Target, a Zn-ribbon domain-containing OB-fold protein from Euryarchaeota: MITYNEFMKNLESGDFLVLKCKKCGTLNLPPKALCQECFDSELECIKIKNKGKILSYTTIHVPSTKFKDRAPYTSAIVELEGGIKITGIVLTDPEVGKKVRIETENGAIVFR

Starting design, an 87-residue minibinder: DDYMLMSLLELLISLLKRAKKAKSKKSKARVASAHRKLAKALKEYLPGIDTSITDPLEFAIEVAKNIPNPDIRSKFISSLDDFLANN

Computed backbone of the complex, before any changes:
């Protein structure tokens, strides 16, 4: 069992931990009590590469009525091995298919 | 914690979609098995739910009534409404 906080802490250290279903082999993004594919509860913690590619992105523009600490940002869905998909903030110029590393910054998932 | 509950609620929406598509006796049996596993897991986080409910949609409504965090409850109800509108 990996909690959300444990997942984030390990990612800060460069370890992308996922849960492999012992029954069907599907990789599941923590936290999970049951496999997303077969609903089996026997899940094994494994490390995968913290690299993926951008599947889609959206750039959010914030009107000038906000303080300067809120800037335009780009949110993306990135696909890793095993079909794992994760959402985060893109810190590079976004492009569908672009290869990125998954990291953390200030408690948030970022893509470089 | 709340993230684990949200994960299980997402699986319940997935189960509803599978239940709607299940036509054969074999696929219906797989849905019933998945429902029992999910109900057992949800009972650990929502001890007041009635796990004897066998219809996935009726069970989802029962689950929604028992979510204590109003933000999680509202998000789940929105997901149920989206399912009903699109399936």
């Amino acid at each position: 069992m990996i909690t959300y906080n444990e997942f984030m802490k390990n990612l800060e250290s460069g370890d992308f931990l996922v849960l492999k279903c012992k029954k069907c082999g599907t990789l599941n993004l923590p936290p999970k009590a049951l496999c997303q594919e077969c609903f089996d509860s026997e899940l094994e913690c494994i490390k995968i590469k913290n690299k993926g590619k951008i599947l889609s992105y959206t750039t959010i523009h914030v009107p000038s009525t906000k303080f300067k600490d809120r800037a335009p940002y780009t949110s993306a869905i990135v696909e890793l091995e095993g079909g794992i998909k994760i959402t985060g903030i893109v810190l590079t110029d976004p492009e569908v298919g672009k290869k990125v590393r998954i990291e953390t910054e200030n408690g948030a998932i970022v893509f470089r | 914690d709340d993230y684990m509950l949200m994960s299980l609620l997402e699986l319940l929406i997935s189960l509803l979609k599978r239940a709607k598509k299940a036509k054969s006796k074999k696929s219906k049996a797989r849905v019933a098995s998945a429902h029992r596993k999910l109900a057992k897991a949800l009972k650990e986080y929502l001890p007041g739910i009635d796990t004897s409910i066998t219809d996935p949609l009726e069970f989802a409504i029962e689950v929604a009534k028992n979510i204590p965090n109003p933000d999680i409850r509202s998000k789940f109800i929105s997901s149920l409404d989206d399912f009903l509108a699109n399936n």

The site on the target is mostly loop. It takes in the N-terminal M1, I2 and T3, the helical Y4 and N5, K23, and the stretches P31 to L34 and Q36 to D40. All structures and binding outcomes here are computed predictions, not experimental measurements.

Each variant mutates the reference, meaning the best binder so far, and is compared with it. The first reference is the starting design, which the model cannot place on the target with confidence.

## Variant 1: M4->R and L38->Y

This pair is predicted to be deleterious. It adds a positive charge to the binder's helix 1 and a bulky ring to helix 2. The binding mode is uncertain both before and after, so no contact explains the decline.

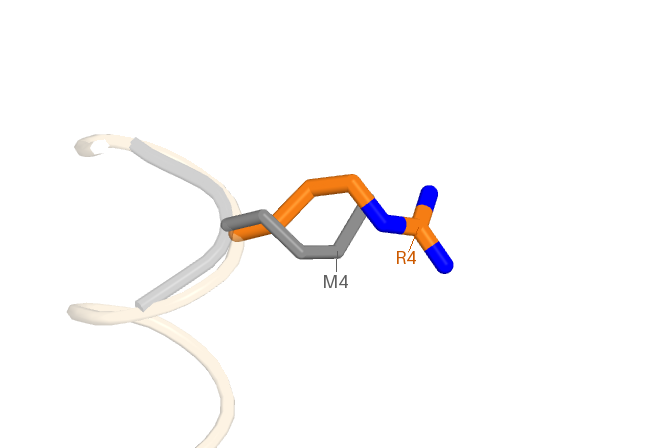
M4->R with the old binder laid onto the new pose, where no target residue is near enough to draw; close-ups show old side chains in gray, new ones in orange and target residues in blue. Each close-up shows one of several predicted models, with close polar atoms joined by dashes; the discussion ignores those that don't recur across predictions.

## Variant 2: M4->E and S7->F

The variant underperforms in silico. Helix 1 gains an acid and an aromatic ring about a turn apart, but the binder still has no reliable placement, and neither mutation can be singled out.

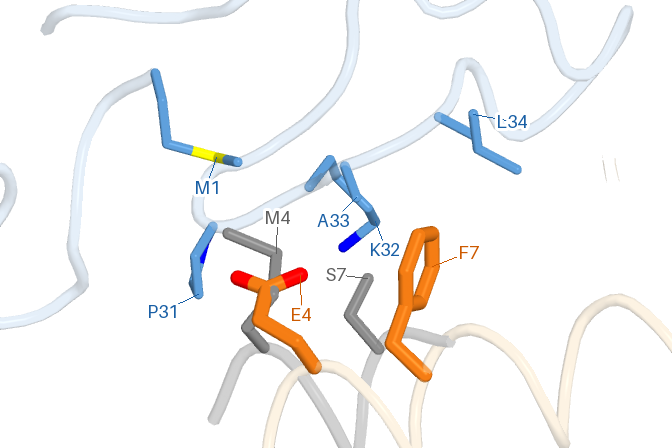
M4->E and S7->F with target M1, P31, K32, A33 and L34.

## Variant 3: M4->I

M4->I is predicted to be neutral. A pose does emerge, with the isoleucine resting against target P31 and K32. A proline ring and the aliphatic part of a lysine are reasonable partners for a nonpolar side chain, but the starting design remains the reference.

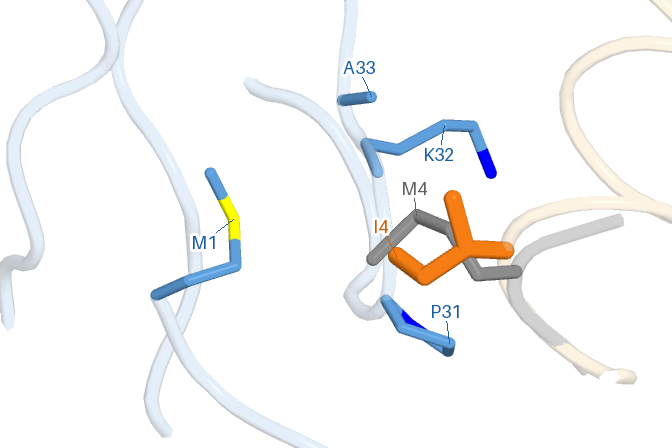
M4->I with target M1, P31, K32 and A33.

## Variant 4: A34->M

The calculation favors A34->M, and this variant becomes the reference. The binder now has a defined pose, in which the methionine on helix 2 lies against target C38 and F39. Its long, flexible side chain probably reaches a hydrophobic surface that alanine is too short to cover.

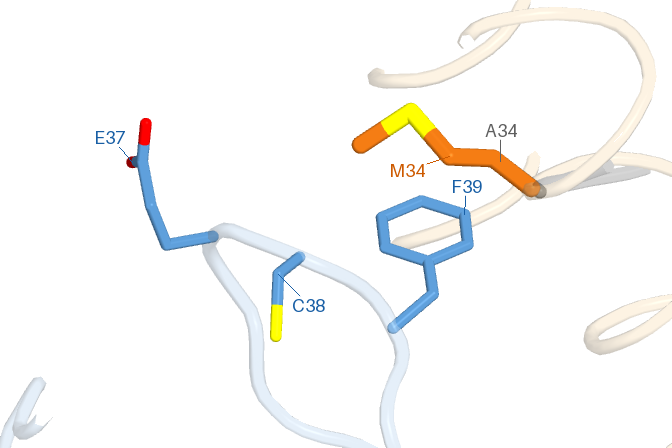
A34->M with target E37, C38 and F39.

## Variant 5: L8->M

The model finds L8->M about as likely to bind as the reference, which stays. The leucine on helix 1 sits against target L34, whereas the methionine only grazes target A33. That contact with L34 appears to be dispensable here.

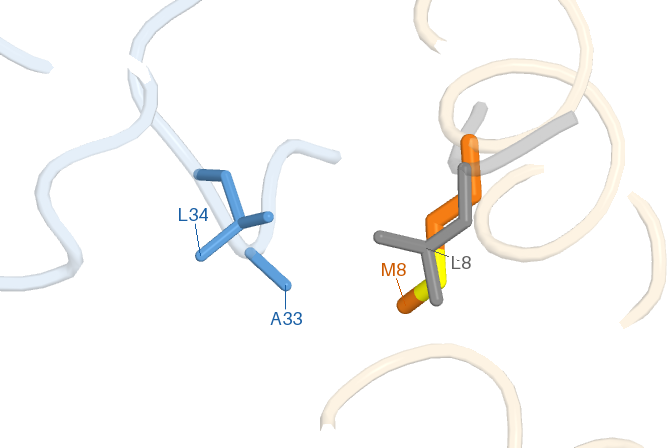
L8->M with target A33 and L34.

## Variant 6: Y3->V and L11->W

Together these are predicted to weaken binding greatly. In the reference, binder Y3 leans on target Y4, and binder L11 nestles among target L34, Q36 and F39. The variant loses its defined pose. Tryptophan may be too large for the space around position 11, though the lost aromatic contact at position 3 could also contribute.

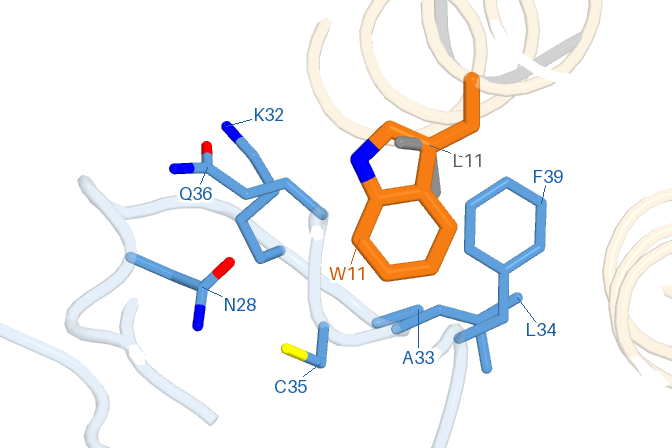
L11->W, with the variant laid onto the earlier design's pose, beside target N28, K32, A33, L34, C35, Q36 and F39.

## Variant 7: M4->R and S7->E

The calculation strongly disfavors this pair. Binder M4 lies across target M1, P31, K32 and A33, while binder S7 hydrogen-bonds to the backbone of target P31. With both replaced, the pose becomes uncertain. Charged groups plausibly suit this largely nonpolar patch poorly, and glutamate cannot donate a hydrogen bond as serine does.

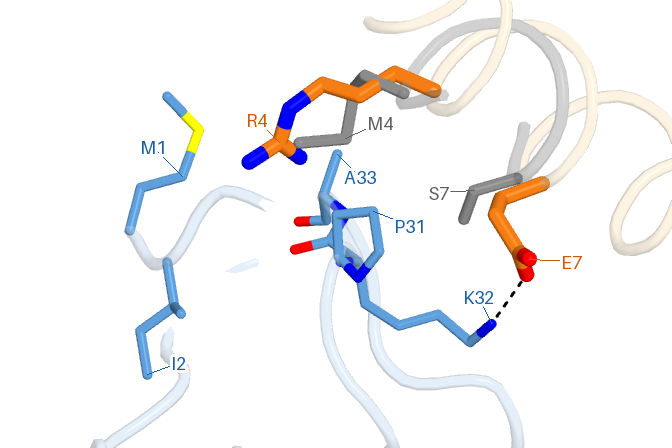
M4->R and S7->E with target M1, I2, P31, K32 and A33.

## Variant 8: Y3->K and L8->F

In silico, this variant performs about as well as the reference and is not carried forward. The lysine only brushes target Y4 and P31, where tyrosine had firm contact with Y4. The phenylalanine keeps contact with target L34 and adds A33. On helix 2, however, binder M34 loses target C38 and binder L38 loses target L34, so gains and losses may cancel.

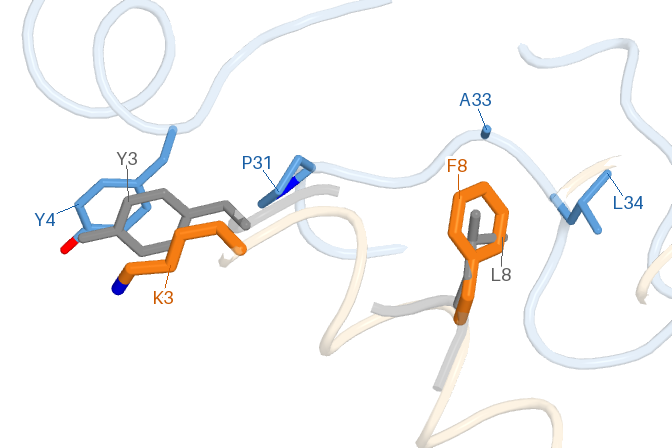
L8->F and Y3->K with target Y4, P31, A33 and L34.

## Variant 9: L11->W and M34->Y

This variant is much less likely to bind, by the model. Binder L11 and M34 both touch target F39 in the reference, and with large rings in their place the binder cannot be positioned reliably. Crowding around F39 is a plausible cause. Tryptophan at position 11 again accompanies a steep decline, though again with a second mutation present.

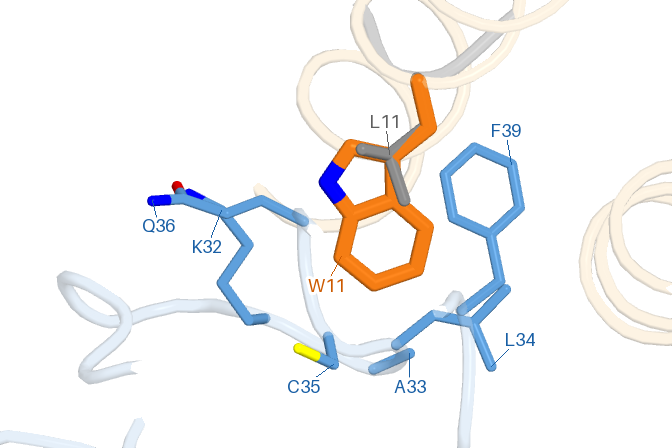
L11->W, with the variant laid onto the earlier design's pose, beside target K32, A33, L34, C35, Q36 and F39.

## Variant 10: Y3->F and L11->I

Y3->F with L11->I underperforms in silico. Both are conservative, removing a hydroxyl in one case and moving a branch in the other, yet the pose that set them against target Y4, L34, Q36 and F39 no longer holds. Isoleucine branches next to the backbone and may fit poorly at position 11, but the pair does not isolate that effect.

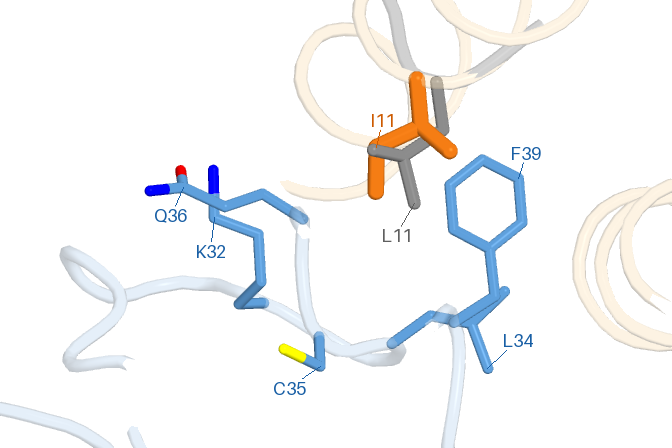
L11->I with target K32, L34, C35, Q36 and F39.

## Variant 11: L15->Q and R18->E

These mutations are predicted to be severely deleterious. On helix 1, binder L15 covers target F39, while binder R18 hydrogen-bonds to the backbone of target Q36 and E37 and rests along E37. The variant has no dependable pose. Glutamine is a more polar partner for the ring, and glutamate replaces a hydrogen-bond donor with a negative charge beside an acidic loop. Either could account for the loss.

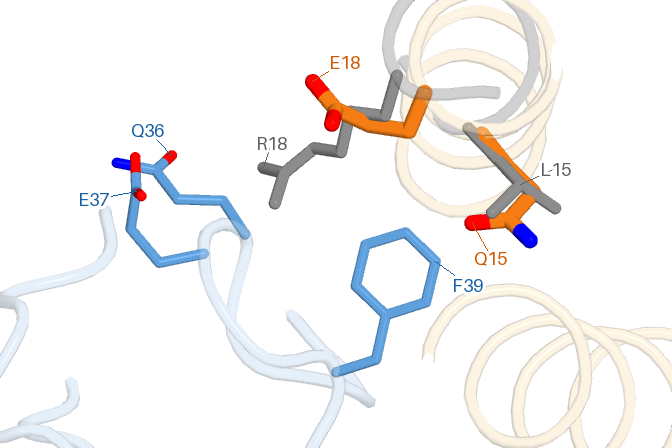
R18->E and L15->Q with target Q36, E37 and F39.

## Variant 12: S7->R and L38->M

Predicted binding weakens sharply with this pair, and the placement becomes uncertain. The reference has binder S7 bonded to the backbone of target P31, and binder L38 against target L34 and F39. Arginine may be too long for a spot so close to the target's main chain, although the methionine's share is unknown.

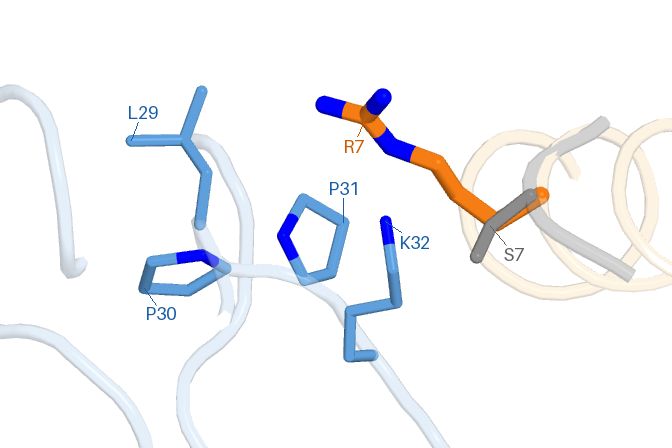
S7->R with target L29, P30, P31 and K32.

## Variant 13: K37->M

The calculation neither favors nor disfavors K37->M, so the lysine stays. On helix 2, it touches target F39 and forms a salt bridge with target D40, but also sits near the like charge of target K23. Methionine keeps only the F39 contact. Removing an attraction and a repulsion together may leave little net change.

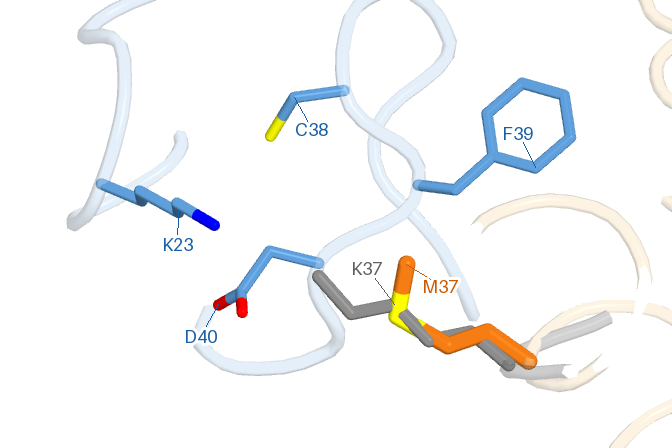
K37->M with target K23, C38, F39 and D40.

## Variant 14: L11->V

L11->V is strongly disfavored by the calculation. The leucine's contacts with target L34, Q36 and F39 give way to an unresolved binding mode, and this time one mutation is responsible. Valine shares isoleucine's beta branch, which suggests that bulk next to the helix backbone is unwelcome here.

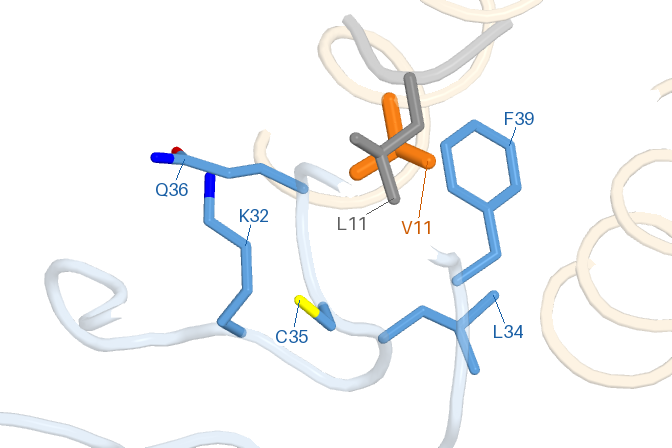
L11->V with target K32, L34, C35, Q36 and F39.

## Variant 15: L11->S

L11->S is predicted to strengthen binding and becomes the new reference. Of the leucine's target partners, serine keeps only F39, and binder M34 also loses target C38, so the contacts do not explain the gain. One reading that fits every residue tried is that position 11 tolerates leucine or a small unbranched side chain, but not a beta branch or a large ring.

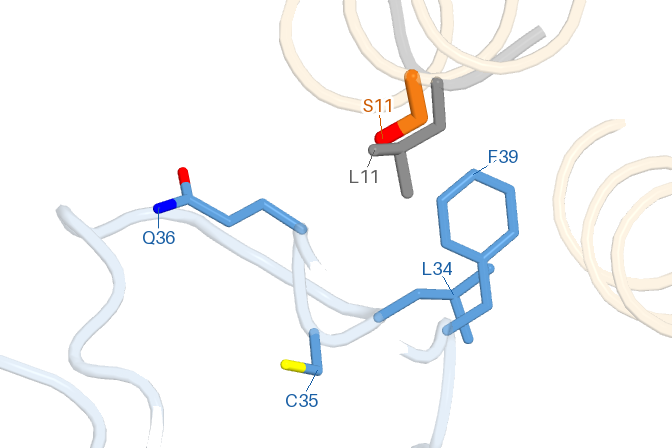
L11->S with target L34, C35, Q36 and F39.

## Variant 16: Y3->S and M4->I

This variant outperforms in silico, and both mutations are carried forward. Where tyrosine leaned on target Y4, serine hydrogen-bonds to that residue's backbone and touches target P31. Isoleucine keeps the methionine's contacts with target M1 and P31, trading K32 and A33 for T3.

Elsewhere, binder D1 gains a hydrogen bond and close contact with target T3, and binder L8 reaches target A33. Binder S7 loses its bond to target P31, and binder R18 loses a salt bridge with target E37. The start of helix 1 seems to settle closer to the target's N-terminus. M4->I alone was neutral in an earlier background, which is not enough to credit the serine.

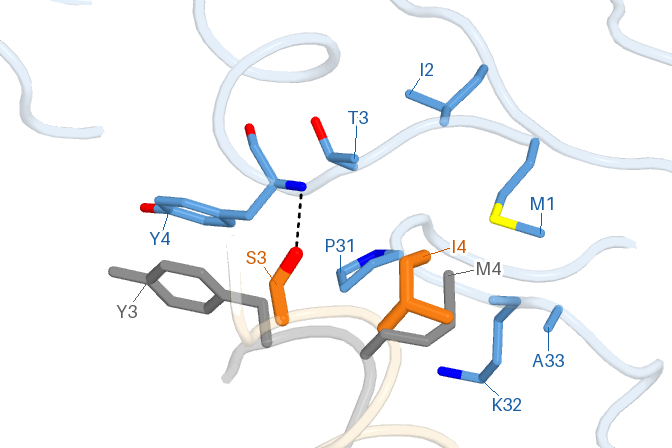
M4->I and Y3->S with target M1, I2, T3, Y4, P31, K32 and A33.

## Variant 17: L38->T and Y45->W

The pair is predicted to be beneficial and is kept. On helix 2, threonine retains the leucine's contact with target L34 but not F39. The tyrosine only skimmed target M1, and the tryptophan has no persistent target contact.

Binder R18 now reaches target F39 and binder S3 lies against target Y4, while binder I4 loses target P31 and binder S11 loses F39. The gain may come from this slight reseating, but the contacts do not show which mutation drives it.

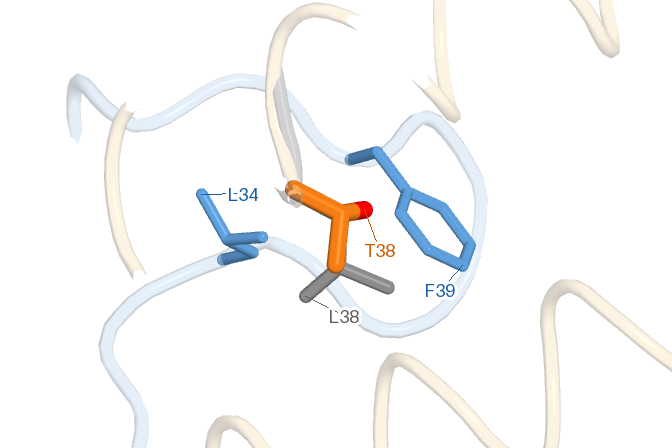
L38->T with target L34 and F39.

## The final design

The best design overall is variant 17: DDSILMSLLESLISLLKRAKKAKSKKSKARVASMHRKTAKALKEWLPGIDTSITDPLEFAIEVAKNIPNPDIRSKFISSLDDFLANN

It carries Y3->S, M4->I, L11->S, A34->M, L38->T and Y45->W. By the model, it is far more likely to bind than the starting design, and its predicted interface is confident.

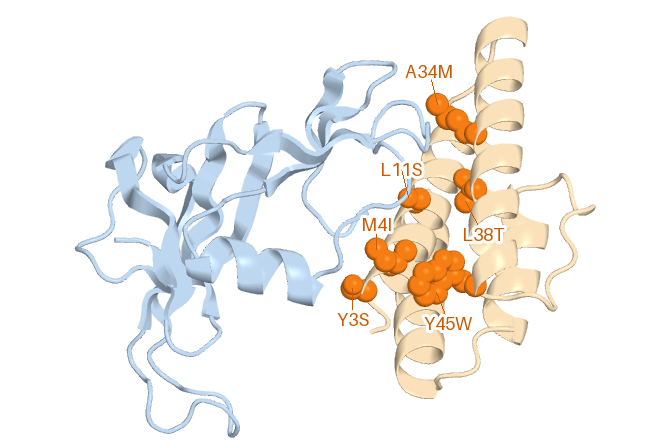
The final complex, with the target in pale blue, the binder in pale orange and side chains that differ from the start as orange spheres.

## What this target wants

The predictions favor nonpolar cover for target F39, supplied by binder L15 and M34 and the side chains of R18 and K37. Methionine at position 34, which also meets target C38 in the final complex, is an isolated gain. Binder R18 adds hydrogen bonds to the backbone of target Q36 and E37. Binder K37 pairs with target D40, although methionine does about as well there.

Target A33 and L34 take a hydrophobic residue at binder position 8, with T38 also touching L34. At the target's N-terminus, the favored arrangement has binder D1 and S3 hydrogen-bonding to target T3 and the Y4 backbone, respectively, and nonpolar I4 against target M1 and T3.

At binder position 11, the calculation prefers serine to leucine and strongly disfavors valine. The other cautions come from paired mutations and are less certain: avoid isoleucine or tryptophan at 11, charges at 4 and 7, and a polar residue at 15 combined with an acid at 18.